# Reshaping a minibinder's interface with a GYD domain

The target is a protein of the GYD domain superfamily.

Target sequence: MALYVMLTALTSEGRRTLKERPERIKEVNQEVEKMGVKILQQYAVLGPYDFVNILDAPNNEVISKVAVELGSRGTIQTTTLPALPIDDFIQAVKK

Starting minibinder: SNLIPVEVELVYRDENGKEQVFSTIVLPAKSVEEALRILLKYAEEALPYAKGKYKEALREFIEAARKAIEELS

Structure prediction before any mutation:
């Protein structure tokens, strides 16, 4: 299991869809979780991104499937980054 | 056994012919080839359901990834 940060920005189509059906967010979350990703935290944010997701995924294959499928829908632009808990990062730097 | 961060950008061409990134994916992988094989598999699986410029984008990525894998293998 590994942690990822997924930053998303709505496209124009995504903003229209969200205005019409904000509950679509929960439907997409269910689809993502069916693919094997756990959504640990999810925030709507202000600025150059619209959402921040903290994800737990079993391997590269599962996170890649989610990233490609979501990114190809035309409603969001995604950036998917592997992440470390801050304590693990601190220990890695000290070695 | 050492992992490297492999960054892959998926792009489409906008109405002006300019490339626009619609997904950036960073994978910790053993090699560039490994990361590309994974993303190639899922691009191919997504292709039948993709539409318009995103379908063309996936086709272009699939072709580029296959060529890169051949050069790396």
């Amino acid at each position: 299991m590994a942690l990822y940060v997924m930053l998303t920005a709505l496209t124009s189509e995504g903003r229209r869809t969200l205005k019409e059906r904000p509950e679509r967010i929960k439907e997409v979350n269910q689809e993502v979780e069916k693919m094997g990703v756990k959504i640990l935290q999810q925030y709507a944010v202000l600025g150059p991104y619209d959402f921040v997701n903290i994800l737990d995924a079993p391997n590269n294959e599962v996170i890649s499937k989610v990233a490609v499928e979501l990114g190809s829908r035309g409603t969001i632009q995604t950036t998917t980054l592997p992440a470390l808990p801050i304590d693990d990062f601190i220990q890695a730097v000290k070695k | 056994s050492n992992l490297i961060p492999v960054e892959v950008e998926l792009v489409y061409r906008d109405e002006n012919g300019k490339e626009q990134v619609f997904s950036t994916i960073v994978l910790p992988a053993k090699s560039v080839e490994e990361a590309l094989r994974i993303l190639l598999k899922y691009a191919e699986e997504a292709l039948p359901y993709a539409k318009g410029k995103y379908k063309e984008a996936l086709r272009e990525f699939i072709e580029a990834a296959r060529k890169a894998i051949e050069e790396l293998s």

All structures and effects described here come from prediction rather than measurement, and real binding may differ.

## The binder's second strand and neighboring helices

The first candidate combined T24->S, L27->R and Y54->R, and was strongly disfavored by the calculation relative to the starting design, which remained the reference. The binder's T24, in its second strand, had made backbone hydrogen bonds to target T78 and T80 and rested against T79. Binder L27 had touched target N60, while Y54, in the second helix, lay over target S72 and G74. The candidate could not be placed reliably, so the damage could not be traced to any one change.

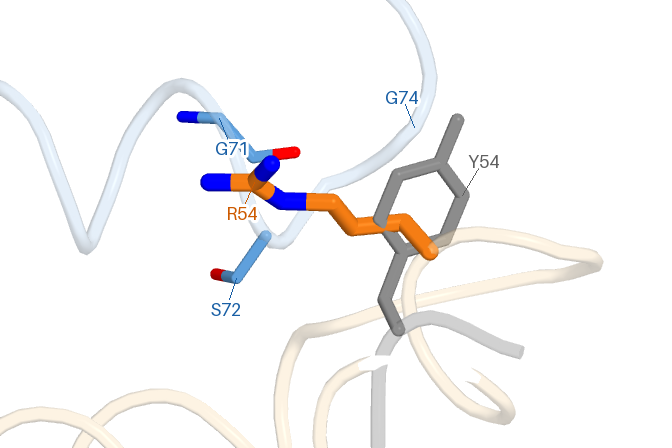
Binder Y54->R near target G71, S72 and G74, with the old side chain gray, the new one orange and target residues blue. Dashes in these pictures mark polar contacts in a single prediction; a bond that most other predictions lack is treated as absent in the text.

Next, I38->L, A46->S and Y54->H were together expected to hurt badly. In the binder's first helix, I38 had leaned on target N60 and E61, and A46 had grazed target V68 and S72. Leucine branches differently from isoleucine, and histidine offers less surface than tyrosine, but with no dependable complex these remained only possible causes.

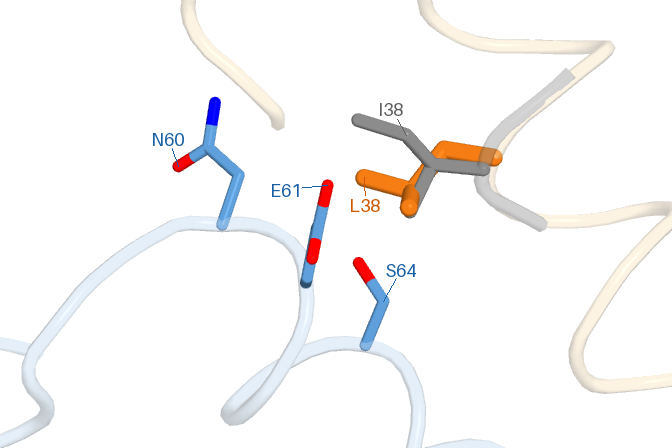
Binder I38->L beside target N60, E61 and S64.

The calculation also weighed heavily against I25->V, L27->F and L39->M. The original side chains had met a target helix at A67, N60 and S64, respectively. All the replacements were hydrophobic, yet the binding arrangement became uncertain, suggesting that shape mattered as well as greasiness.

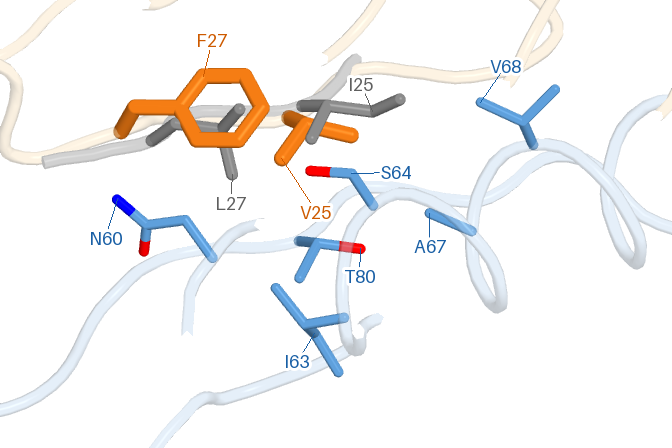
Binder I25->V and L27->F with target N60, I63, S64, A67, V68 and T80.

## The binder's first helix and the strand beside it

A43->T, made alone, was expected to help. The binder's alanine had only just reached target V68, whereas threonine settled against it. Its branched side chain carries a methyl group that probably filled spare room beside the valine. This candidate became the reference.

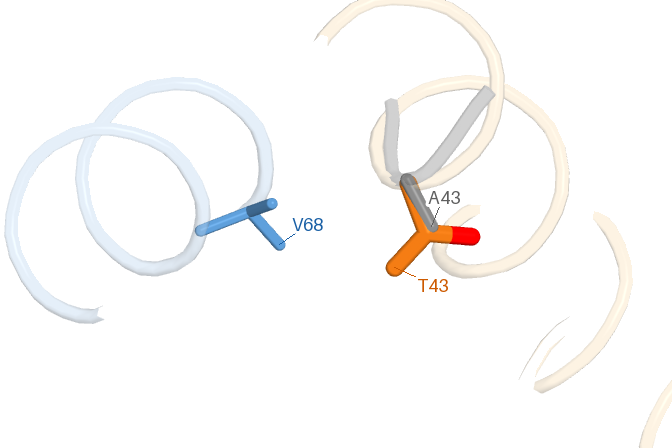
Binder A43->T next to target V68.

A candidate carrying L10->D, Y42->N and A46->E was sharply disfavored. Binder Y42 had hydrogen-bonded to target E61 and lain along E61 and K65, while L10, in the first strand, and A46 had skimmed target V68. No trustworthy placement emerged. Bringing acids near a hydrophobic valine and removing an aromatic ring could both have been costly.

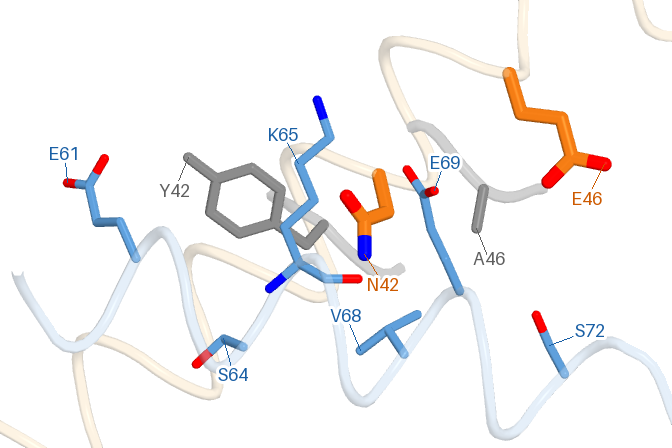
Binder Y42->N and A46->E, overlaid on the earlier pose, with target E61, S64, K65, V68, E69 and S72.

Pairing V26->S with I38->L was expected to hurt greatly, too. Binder V26 had joined target T80 through backbone hydrogen bonds and nestled against L81 and P82. Serine has less nonpolar surface and a weaker preference for strands. However, the new contacts were unresolved, and I38->L, which had disturbed or merely accompanied an earlier loss, could equally have been responsible.

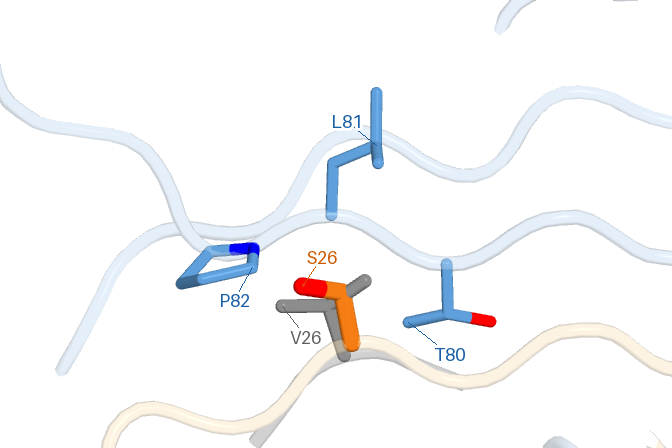
Binder V26->S beside target T80, L81 and P82.

T24->F, P28->Y and A46->Q made another strongly disfavored candidate, with no clear position on the target. Binder T24 had paired with the target strand, and P28 had touched target P82 while its backbone hydrogen-bonded to N60. Large rings at these positions, or a longer side chain near target V68, may have crowded the interface.

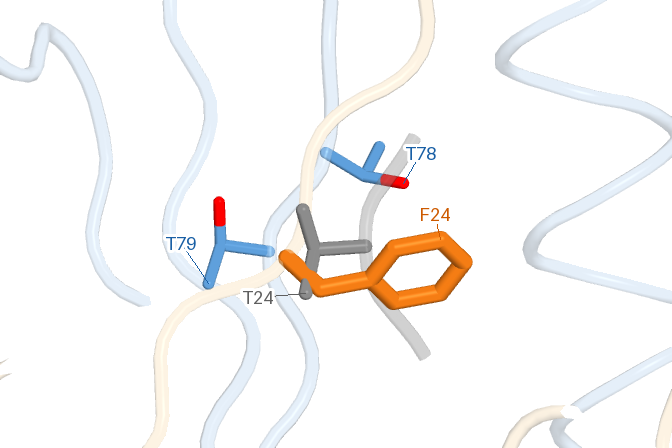
Binder T24->F alongside target T78 and T79.

On its own, Y42->L was expected to hurt substantially. The binder's leucine still contacted target E61 and K65 and also reached S64, but the hydrogen bond to E61 disappeared. Target N60 lost contact with binder I38 and gained it with P28. Tyrosine's broad ring and hydroxyl apparently suited these long, charged target side chains better than an aliphatic group did.

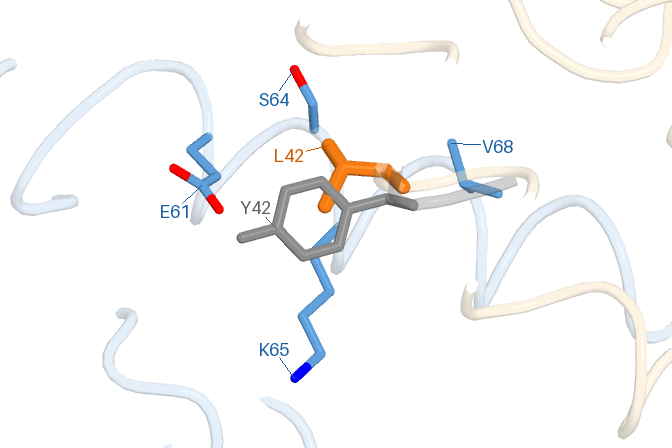
Binder Y42->L among target E61, S64, K65 and V68.

## The ends of the pairing strand and nearby positions

The calculation was essentially indifferent to Q20->H. Neither glutamine nor histidine at this early position in the binder's second strand made lasting contact with the target, and the reference stayed as it was.

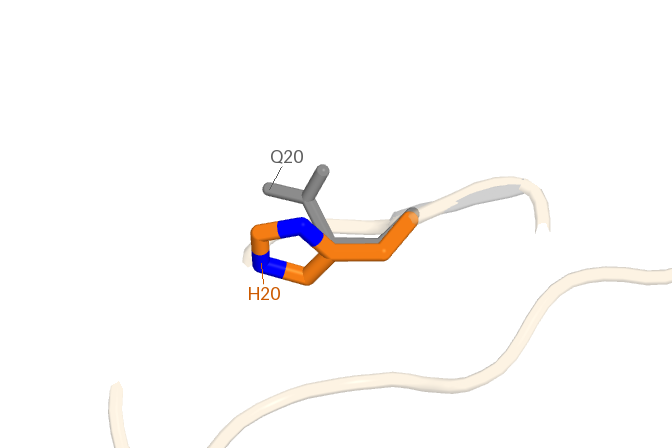
Binder Q20->H, with no target residue close enough to be drawn.

The combination of V11->R, P28->L and E33->K was favored and became the reference. Binder L28 kept proline's backbone hydrogen bond to target N60 and its contact with P82. Positions 11 and 33 stayed clear of the target before and after, and binder V26 lost touch with target L81. These contacts did not explain the gain, and no single change could be credited.

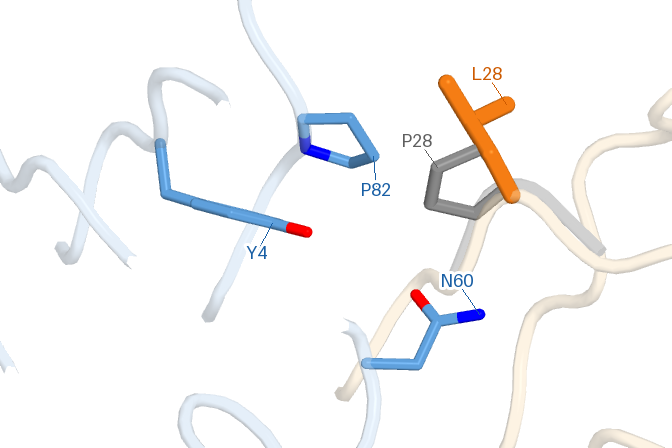
Binder P28->L near target Y4, N60 and P82.

L27->H, A29->L and Y42->F were expected to do considerable harm. Binder L27 had rested on target N60, A29 had brushed the same residue, and Y42 had lain against target E61 and K65. Added polarity at 27, added bulk at 29 or the missing hydroxyl at 42 might have mattered, but the complex was too uncertain to tell.

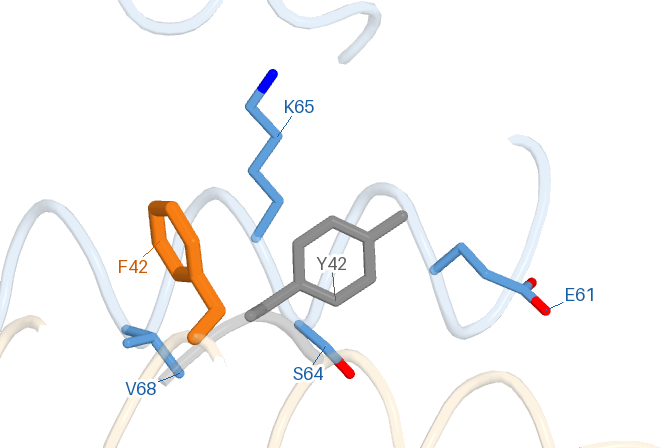
Binder Y42->F, overlaid on the earlier pose, with target E61, S64, K65 and V68.

Q20->H returned alongside F22->Y, and the calculation favored the pair. Binder H20 again made no lasting contact. Y22 retained phenylalanine's backbone pairing with target T78 and its contact with G71, though not with S72, and binder E45 regained a salt bridge to target K65 seen in the starting design. Since Q20->H had been neutral in an earlier background, tyrosine was the likelier contributor, perhaps because its hydroxyl suited a partly exposed site. Both changes entered the reference.

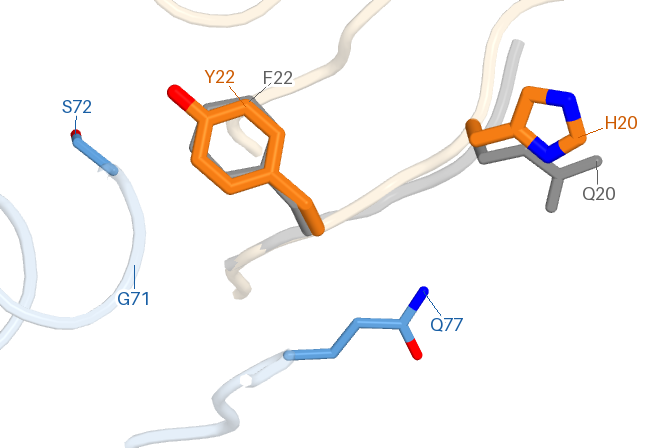
Binder F22->Y and Q20->H, with target G71, S72 and Q77.

## The target's helix and adjoining strand

Y42->R with Y54->F was expected to hurt. Binder R42 hydrogen-bonded to the backbone of target E61 and contacted S64, K65 and V68, but the salt bridge from binder E45 to target K65 was lost. Arginine's positive charge may have unsettled that lysine. Meanwhile, binder F54 kept tyrosine's contact with target G74 but not with S72, so either change could have contributed.

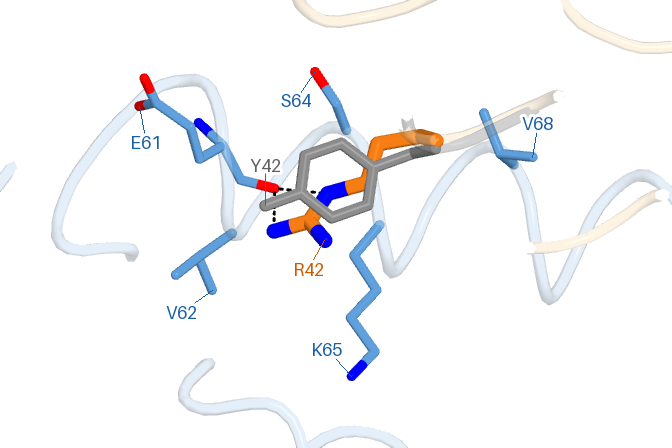
Binder Y42->R among target E61, V62, S64, K65 and V68.

The calculation likewise disfavored T43->Y with A46->W. Binder Y43 touched target V68, as threonine had, and W46 reached both V68 and E69, where alanine had hardly made contact. Elsewhere, binder Y22 left target G71 and T78 for Q77, S23 lost its hydrogen bond to target T78, and I25 picked up target T80. The bulky rings seemed to gain local contact at the cost of shifting the strand pairing.

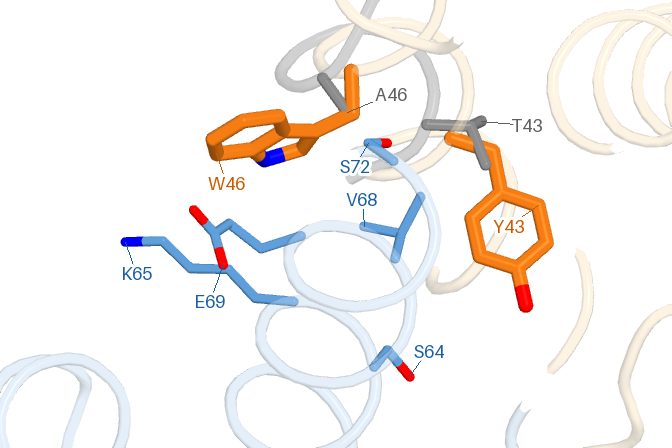
Binder T43->Y and A46->W facing target S64, K65, V68, E69 and S72.

The single change L27->V was expected to hurt severely. Valine still touched target N60, but binder I38 lost that residue and Y42 lost target S64. Leucine's length and shape probably helped seat the binder's helix against the target's. This fitted the losses in candidates with arginine, phenylalanine or histidine here, although those carried other changes.

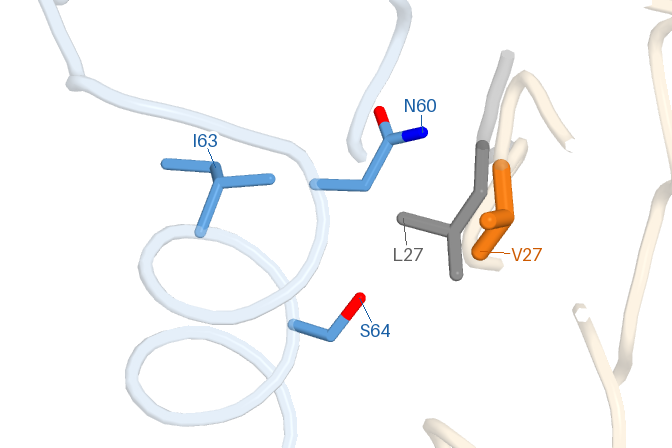
Binder L27->V beside target N60, I63 and S64.

Y22->R, S23->P and I25->Q were heavily disfavored together. Binder Y22 had covered target G71 and paired with T78, S23 had hydrogen-bonded to target T78, and I25 had contacted target A67. No reliable complex was predicted. Proline lacks a backbone NH and tends to disrupt strands, while the other changes put polar groups in place of largely nonpolar contacts, so several causes were plausible.

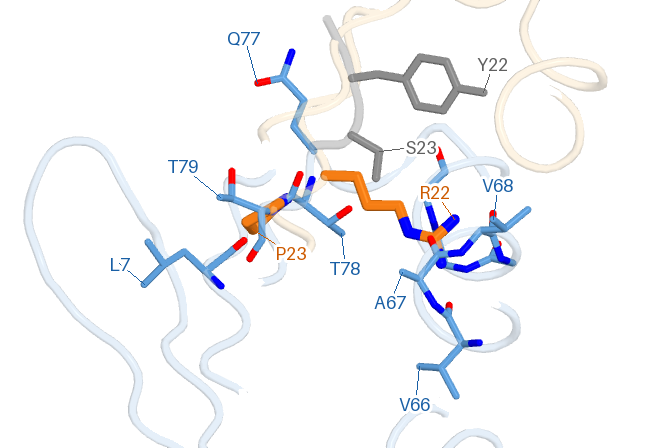
Binder Y22->R and S23->P, overlaid on the earlier pose, near target residues including A67, G71, Q77, T78 and T79.

## The assembled interface

The best design carried V11->R, Q20->H, F22->Y, P28->L, E33->K and A43->T. The calculation favored it far above the starting design and predicted its interface with confidence.

Final sequence: SNLIPVEVELRYRDENGKEHVYSTIVLLAKSVKEALRILLKYTEEALPYAKGKYKEALREFIEAARKAIEELS

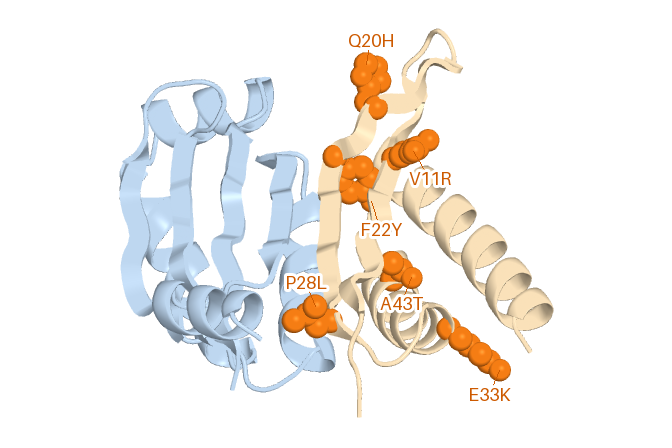
The whole final complex, with the target pale blue, the binder pale orange and side chains that differ from the start as orange spheres.

For this target, the predictions favored a binder strand whose backbone, at Y22, T24 and V26, paired with target T78 and T80, supported by a hydrogen bond from S23. Along that strand, they favored an aromatic ring at 22 over target G71, and hydrophobic side chains at 25 against target A67 and at 26 and 28 against target P82. On the binder's helices, the favored design placed I38 by target N60 and E61, an acid at 45 opposite target K65, and Y54 over target S72 and G74.

The clearest preferences came from single changes: leucine rather than valine at binder position 27 beside target N60, tyrosine rather than leucine at 42 along target E61 and K65, and threonine rather than alanine at 43 against target V68. Less certainly, because the changes came in groups, the predictions argued against paired bulky rings or added acids near target V68, and against proline or a loss of nonpolar surface in the middle of the pairing strand.